# Recognition of a HigA antidote protein by a minibinder

The target is a HigA family addiction module antidote protein from Alphaproteobacteria.

Target sequence: MINTARKPVNVGEMLVTELMEPMALTQTALAEAMGVKRNHLNGLCNNRLRITADTVLTLAHVFGNSTEFWINLQARNDIGTSQFS

Starting binder: PPSLEEKLESYRKIQKLALYLRNSDDGEEFRRVVREFGLSPEEEKNLRRFTLAVRNIERYGFTAEEIGAPEFELQ

Predicted starting complex, target first:
Amino acid sequence: MINTARKPVNVGEMLVTELMEPMALTQTALAEAMGVKRNHLNGLCNNRLRITADTVLTLAHVFGNSTEFWINLQARNDIGTSQFS
Amino acid sequence: PPSLEEKLESYRKIQKLALYLRNSDDGEEFRRVVREFGLSPEEEKNLRRFTLAVRNIERYGFTAEEIGAPEFELQ
């Protein structure tokens, strides 16, 4: 069977497509809410930067998610990319 | 114009409603929620989009509790 069991998890894709876009939350607004530079958030959204511990706490606070959500998202992204190593 | 804080409060409200509607399988429940919570046309559009987004997030293997469930733990 061609596999549909699990989509590859991509932090930037999840953040932009599933969390920001459905609610029309811009990178500018989110960066302001997080207290980070817009360029830093752009790096997260484009998978050029990893979610760090400081960012996890901030994201969880801003979105009202658990910290586990963000920790697990980054971890699954790391696992997904390392599968090709 | 709505403040950033007001946008985030709306985000959290819509997120909770979307998690509720994720367990619903018909559009009548959606319309009822829109009416009962007095959602604006913009909020209704956001709710439709985020309901789909929550389903996608769960298909990635996340739980509703992780996504933004109201984690009121009874003791």

All structures and binding changes described here are computed predictions, unconfirmed by measurement.

## Helix 1 beside target V62

The first variant, L8->I, alters a leucine in binder helix 1 that rests against target V62. For this variant, the predicted strength of binding persists. Isoleucine reaches the same valine, so moving the branch point apparently offers little. The starting design remains the current lead.

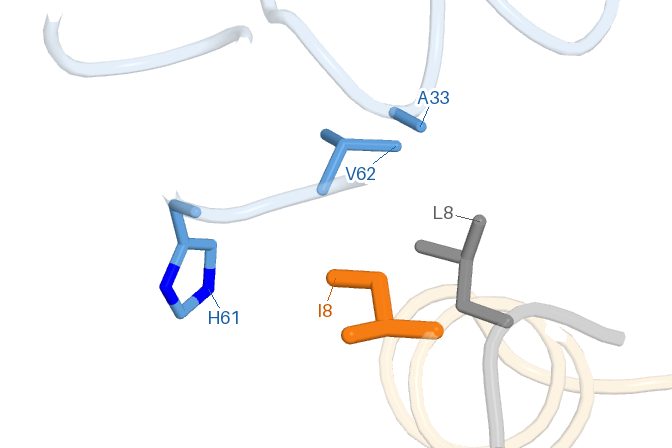
L8->I near target A33, H61 and V62, with the old side chain gray, the new one orange and target residues blue. The close-ups each come from a single predicted structure, whose polar contacts are dashed; the description keeps to bonds found in a majority of the models.

L8->F places an aromatic ring at the same contact with target V62. Introducing it into the binder raises its predicted affinity for the target. The ring keeps V62 and adds target L25, L30 and A33, probably filling a hydrophobic hollow that leucine and isoleucine cannot span. This variant becomes the current lead.

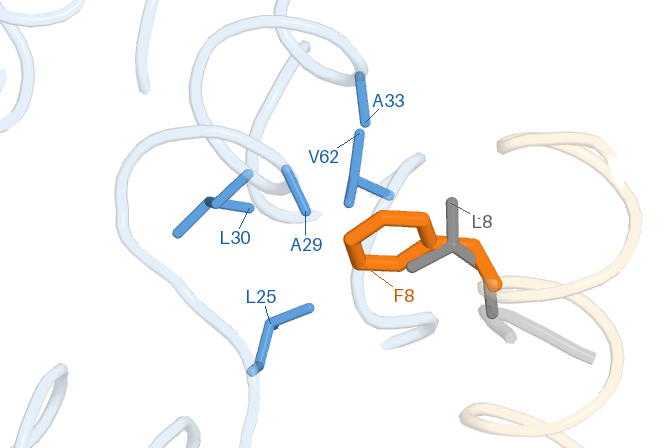
L8->F among target L25, A29, L30, A33 and V62.

## Helices 1 and 4 around the target's 64–66 loop

In L4->E + R12->H + E66->Q, binder L4 starts against target A29 and E32, R12 hydrogen-bonds to the target's V62 backbone, and E66 bonds to target S66 and N72. Introduced into the binder, the trio gives a predicted affinity that is severely compromised. No reliable binding arrangement emerges, so the cause cannot be traced to any one contact.

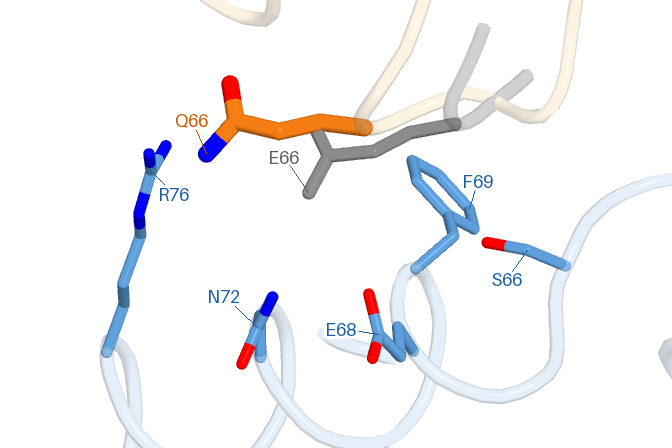
E66->Q near target S66, F69 and N72.

L4->I + Q15->E + I67->A changes that same leucine and two binder residues that hydrogen-bond to target N65; Q15 also bonds to the target's F63 backbone. For this variant, the modelled strength of binding shrinks. The binder sits differently, with I4 and E15 disengaged and A67 only grazing the target. One plausible cause is that glutamate, unlike glutamine, cannot donate a hydrogen bond to a backbone carbonyl.

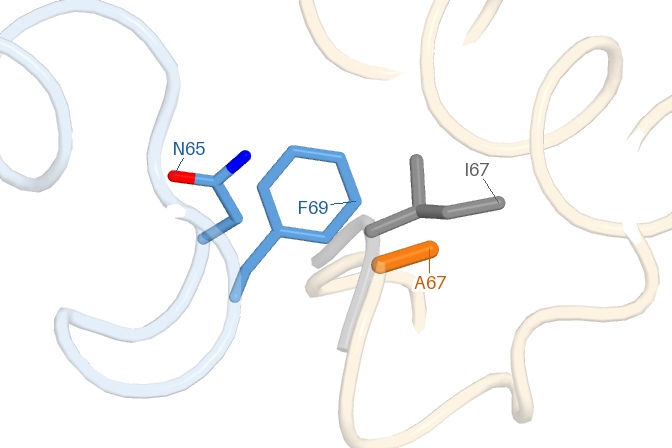
I67->A near target N65 and F69.

N46->M + I67->M replaces a helix 3 asparagine lying on target M23 and the helix 4 isoleucine whose backbone bonds to target N65. Introducing the pair keeps the binder's expected affinity. M46 still meets target M23 and M67 leans on target F69, while binder Q15 loses its bond to N65. Gains and losses may cancel, and the current lead stands.

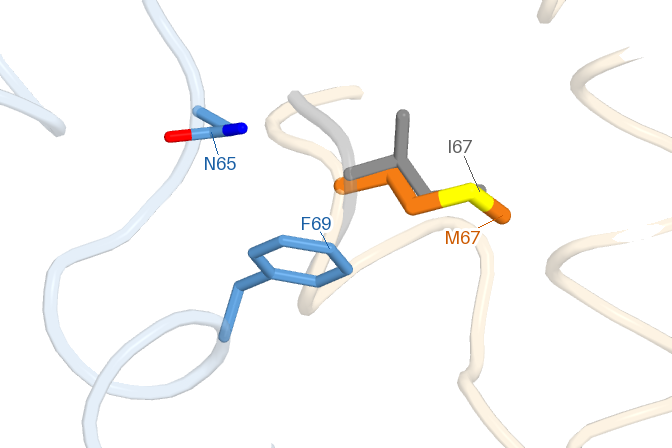
I67->M near target N65 and F69.

## Helix 3 and target E18

A53->S + N56->R + A69->G involves binder A53, which covers target E18 and P22, N56, which hydrogen-bonds to that glutamate, and a loop alanine without a steady partner. Together the mutations give a predicted affinity that is improved. S53 bonds to both the backbone and side chain of E18, R56 forms a salt bridge with it, and binder Y60 adds another hydrogen bond. Surrounding the carboxylate with donors and positive charge likely helps, although no mutation is tested alone. All three enter the current lead.

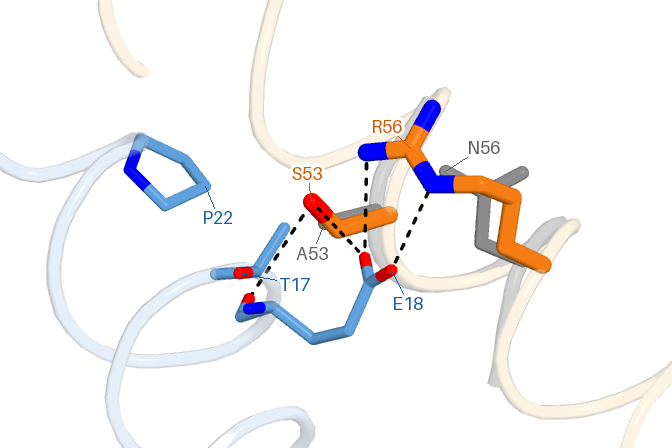
A53->S and N56->R beside target T17, E18 and P22.

F50->V + S53->H + Y60->I alters the binder ring lying across target L19, P22 and M23, along with two partners of target E18. For this variant, the computed strength of binding persists. H53 still bonds to E18, V50 retains only target M23, and I60 keeps target V9 and a backbone bond to target R76. Histidine's contact with P22 may offset some lost packing. The current lead is unchanged.

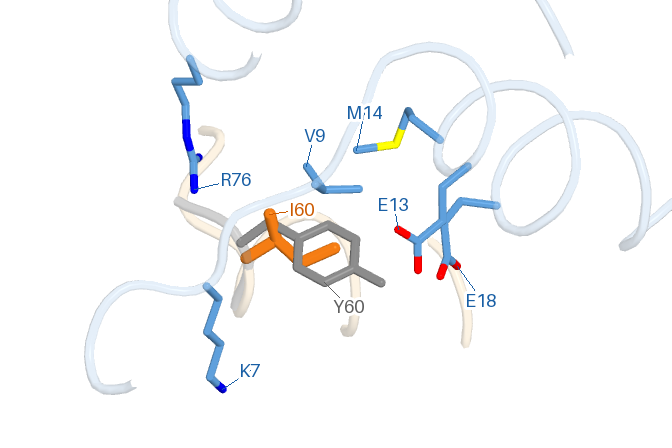
Y60->I near target V9, M14, E18 and R76.

Q15->E + R49->V + S53->P changes the binder glutamine bonded to target F63 and N65, an arginine resting on target P22, and the serine bonded to target E18. Introducing them sharply lowers predicted affinity. The complex cannot be modelled with confidence. Proline may distort helix 3, compounding the loss of a donor at position 15.

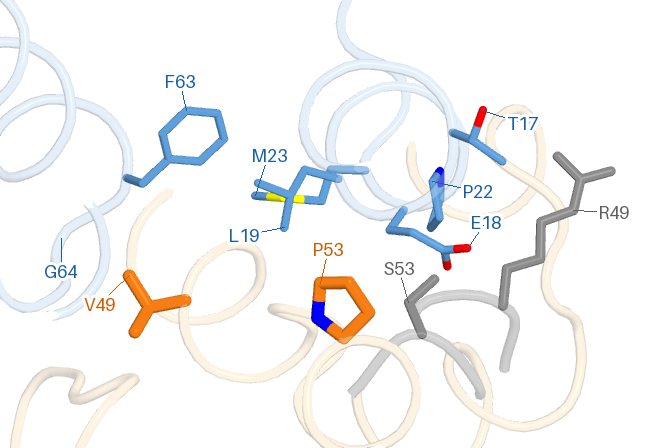
S53->P and R49->V near target E18, L19, P22 and M23.

Q15->E + R56->M + E66->L combines the same glutamine mutation with changes to the arginine paired with target E18 and the glutamate bonded to target S66 and N72. In the binder, this set gives an expected affinity that is badly compromised. No dependable placement is found, perhaps because three polar attachments change at once.

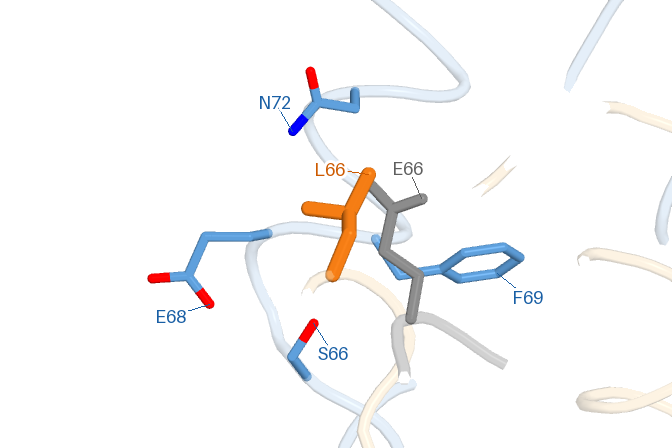
E66->L near target S66, E68, F69 and N72.

In R12->W + S53->K + Y60->I, the original arginine contacts target V62 and F63, while the serine and tyrosine both bond to target E18. For this variant, the predicted strength of binding shrinks greatly. The hydrogen bonds involving backbone atoms survive, but neither K53 nor I60 bonds to the E18 side chain, and binder L4 and F8 lose some packing. Since Y60->I was tolerated earlier, its new companions, or the combination, are the likelier cause.

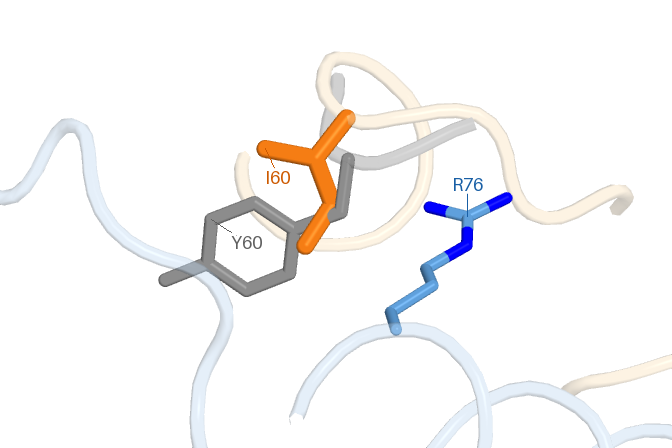
Y60->I near target R76, with the old binder laid onto the new pose.

## The aromatic contacts of helices 1 and 3

Y11->F + R49->Y + G68->Q alters a binder tyrosine that bonds to the target's L19 backbone, the arginine on target P22, and a glycine skimming target G64. Introducing them keeps the modelled affinity, and the current lead stays. F11 lacks the hydrogen bond but, like tyrosine, nestles among target L19, M23, L25 and F63. The ring seems to matter more than its hydroxyl.

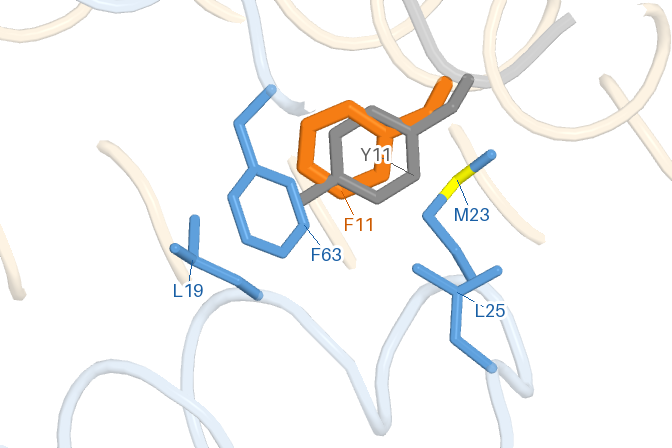
Y11->F among target L19, M23, L25 and F63.

F8->L + S53->V + R56->M replaces the binder ring that spans target L25, L30, A33 and V62, plus two polar partners of target E18. The combination gives a predicted affinity that is heavily compromised. The binder shifts, leaving L8 and V53 without steady contacts and M56 against target M14, E18 and F69. Weakening two separate anchors together probably permits the move.

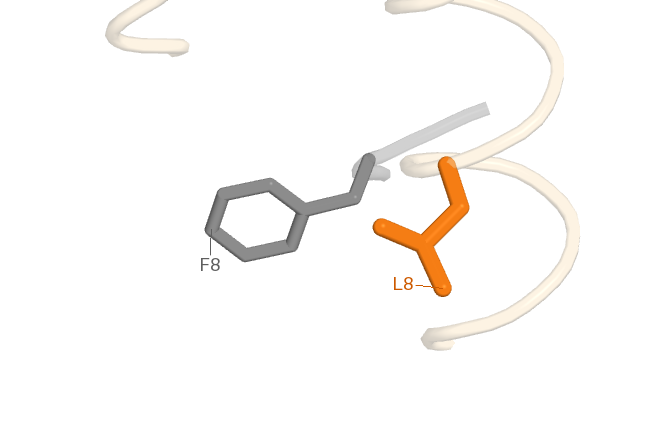
F8->L with the old binder laid onto the new pose and no target residue close enough to be drawn.

Q15->F + R56->Q + Y60->W + G69->Y changes the binder's link to target F63 and N65, two partners of target E18, and a glycine brushing the target's 64–66 loop. For this variant, the computed strength of binding falls steeply. F15 and Q56 merely lie against target N65 and E18, while W60 meets target E13 and M14 without bonding to E18 or R76. Packing appears to be a poor substitute for these polar interactions.

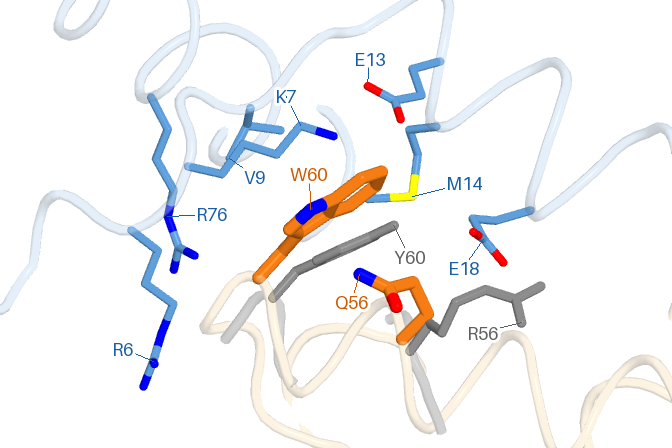
Y60->W and R56->Q near target V9, E13, M14, E18 and R76.

Y11->F + G68->A revisits the tyrosine bonded to target L19 and the glycine near target G64. Introducing the pair leaves predicted affinity about level, and neither mutation is kept. F11 preserves the ring's packing and A68 makes only glancing contact, again suggesting that the hydroxyl is dispensable.

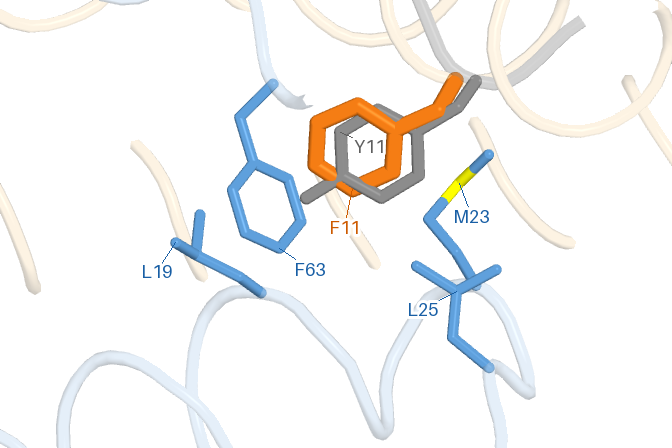
Y11->F beside target L19, M23, L25 and F63.

## The interface rim and the helices behind it

K7->R + Y11->F + L17->M + F37->Y changes a binder lysine grazing target L25 and A29, the same tyrosine, and two residues with no steady target contact. Introduced together, they give a modelled affinity that is improved. R7 hydrogen-bonds to the target's A24 backbone, F11 packs as before, and M17 and Y37 stay off the interface. The new bond may contribute, as may changes within the binder's fold. All four pass into the current lead.

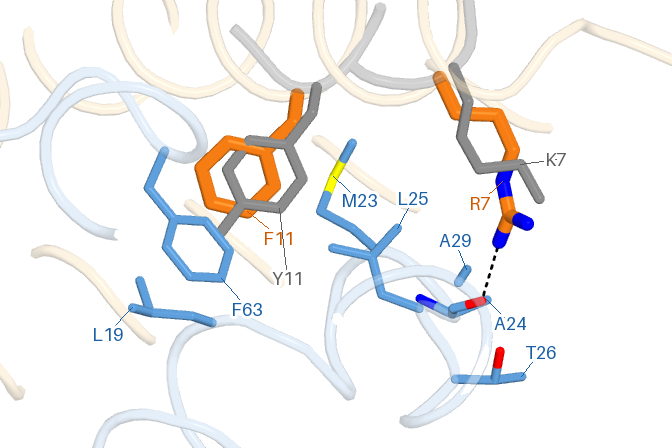
Y11->F and K7->R near target L19, M23, A24, L25 and F63.

F8->L + Q15->E + I67->V alters the binder ring between target L30 and V62 and the two residues bonded to target N65. For this variant, the expected strength of binding shrinks drastically. No trustworthy complex is obtained. Every variant carrying Q15->E has fared poorly, which implicates that mutation without isolating it.

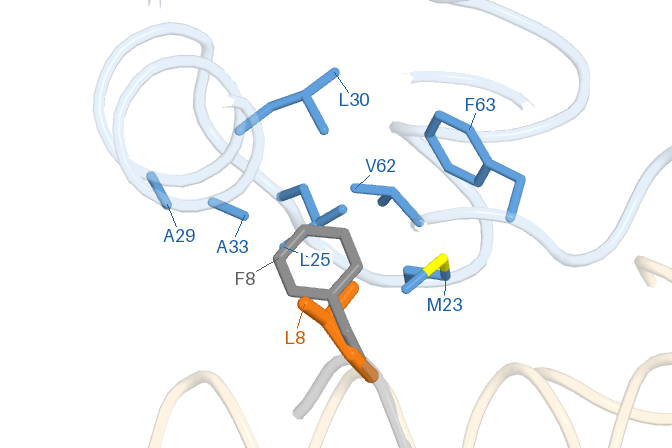
F8->L near target L25, L30, A33 and V62.

G27->P + E36->R changes two residues of binder helix 2, neither in steady contact with the target. Introducing them raises the binder's predicted affinity, and both join the current lead. They remain off the interface, although binder G69 gains a backbone-to-backbone hydrogen bond with target G64. An indirect effect on shape or charge is possible, but their own contacts do not explain the gain.

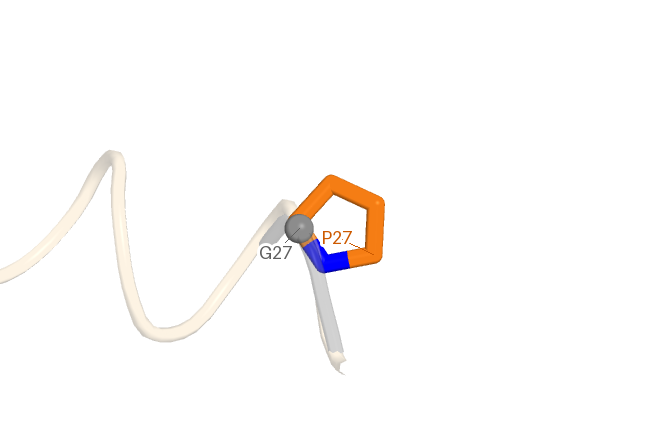
G27->P, with no target residue close enough to be drawn.

In L4->A + R7->F + E66->Q + G68->I, binder L4 starts on target A29 and E32, and E66 bonds to target S66 and N72. Binder R7 now only brushes the region around target A24, as G68 does target G64. The four mutations give a computed affinity that is strongly compromised. Q66 keeps its bonds to S66 but loses N72, A4 and I68 make little contact, and F7 settles on target L25 as binder F11 loses it. The missing bond and thinner packing may both matter.

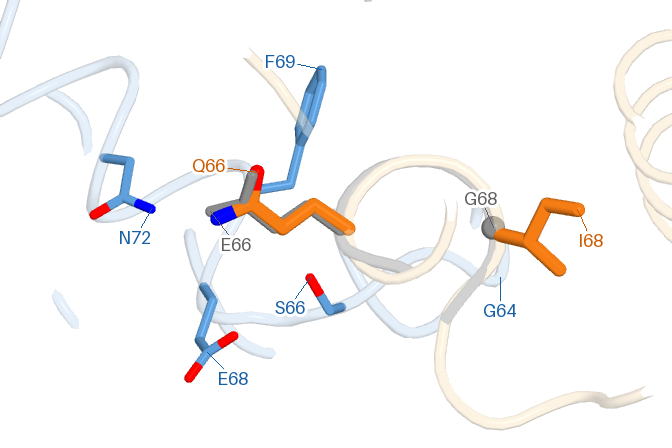
E66->Q and G68->I near target G64, S66, F69 and N72.

## The whole interface

The best design carries K7->R + L8->F + Y11->F + L17->M + G27->P + E36->R + F37->Y + A53->S + N56->R + A69->G. It is predicted to bind far better than the starting binder, with a confidently modelled interface.

Final binder: PPSLEERFESFRKIQKMALYLRNSDDPEEFRRVVRRYGLSPEEEKNLRRFTLSVRRIERYGFTAEEIGGPEFELQ

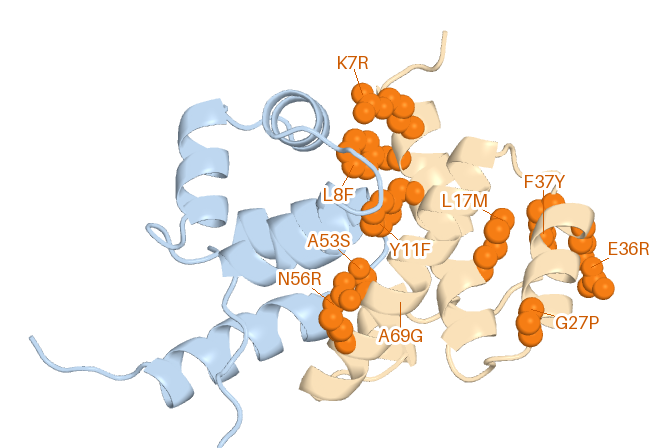
The final complex, with the target pale blue, the binder pale orange and side chains that differ from the start shown as orange spheres.

The predictions favor aromatic rings on the target's hydrophobic surface. Binder F8 spans target L25, L30, A33 and V62, and either phenylalanine or tyrosine serves at position 11. Binder I57 and F62 cover a second patch around target M14 and F69, though neither is varied.

They also favor polar partners for the target's polar groups. Target E18 is best served by a donor at binder position 53, arginine at 56 and tyrosine at 60, although histidine at 53 with isoleucine at 60 is tolerated. Binder R12, Q15 and E66 hold the target from V62 to S66 and at N72, helped by backbone bonds from binder I67 and G69.

The predictions disfavor replacing binder R12, Q15 or E66, since every variant that does so loses ground, as does every variant that changes L4 or R56 or returns F8 to leucine. Proline within helix 3 is also suspect. All of these warnings come from combined mutations, so they mark positions to protect without establishing the cost of any single change.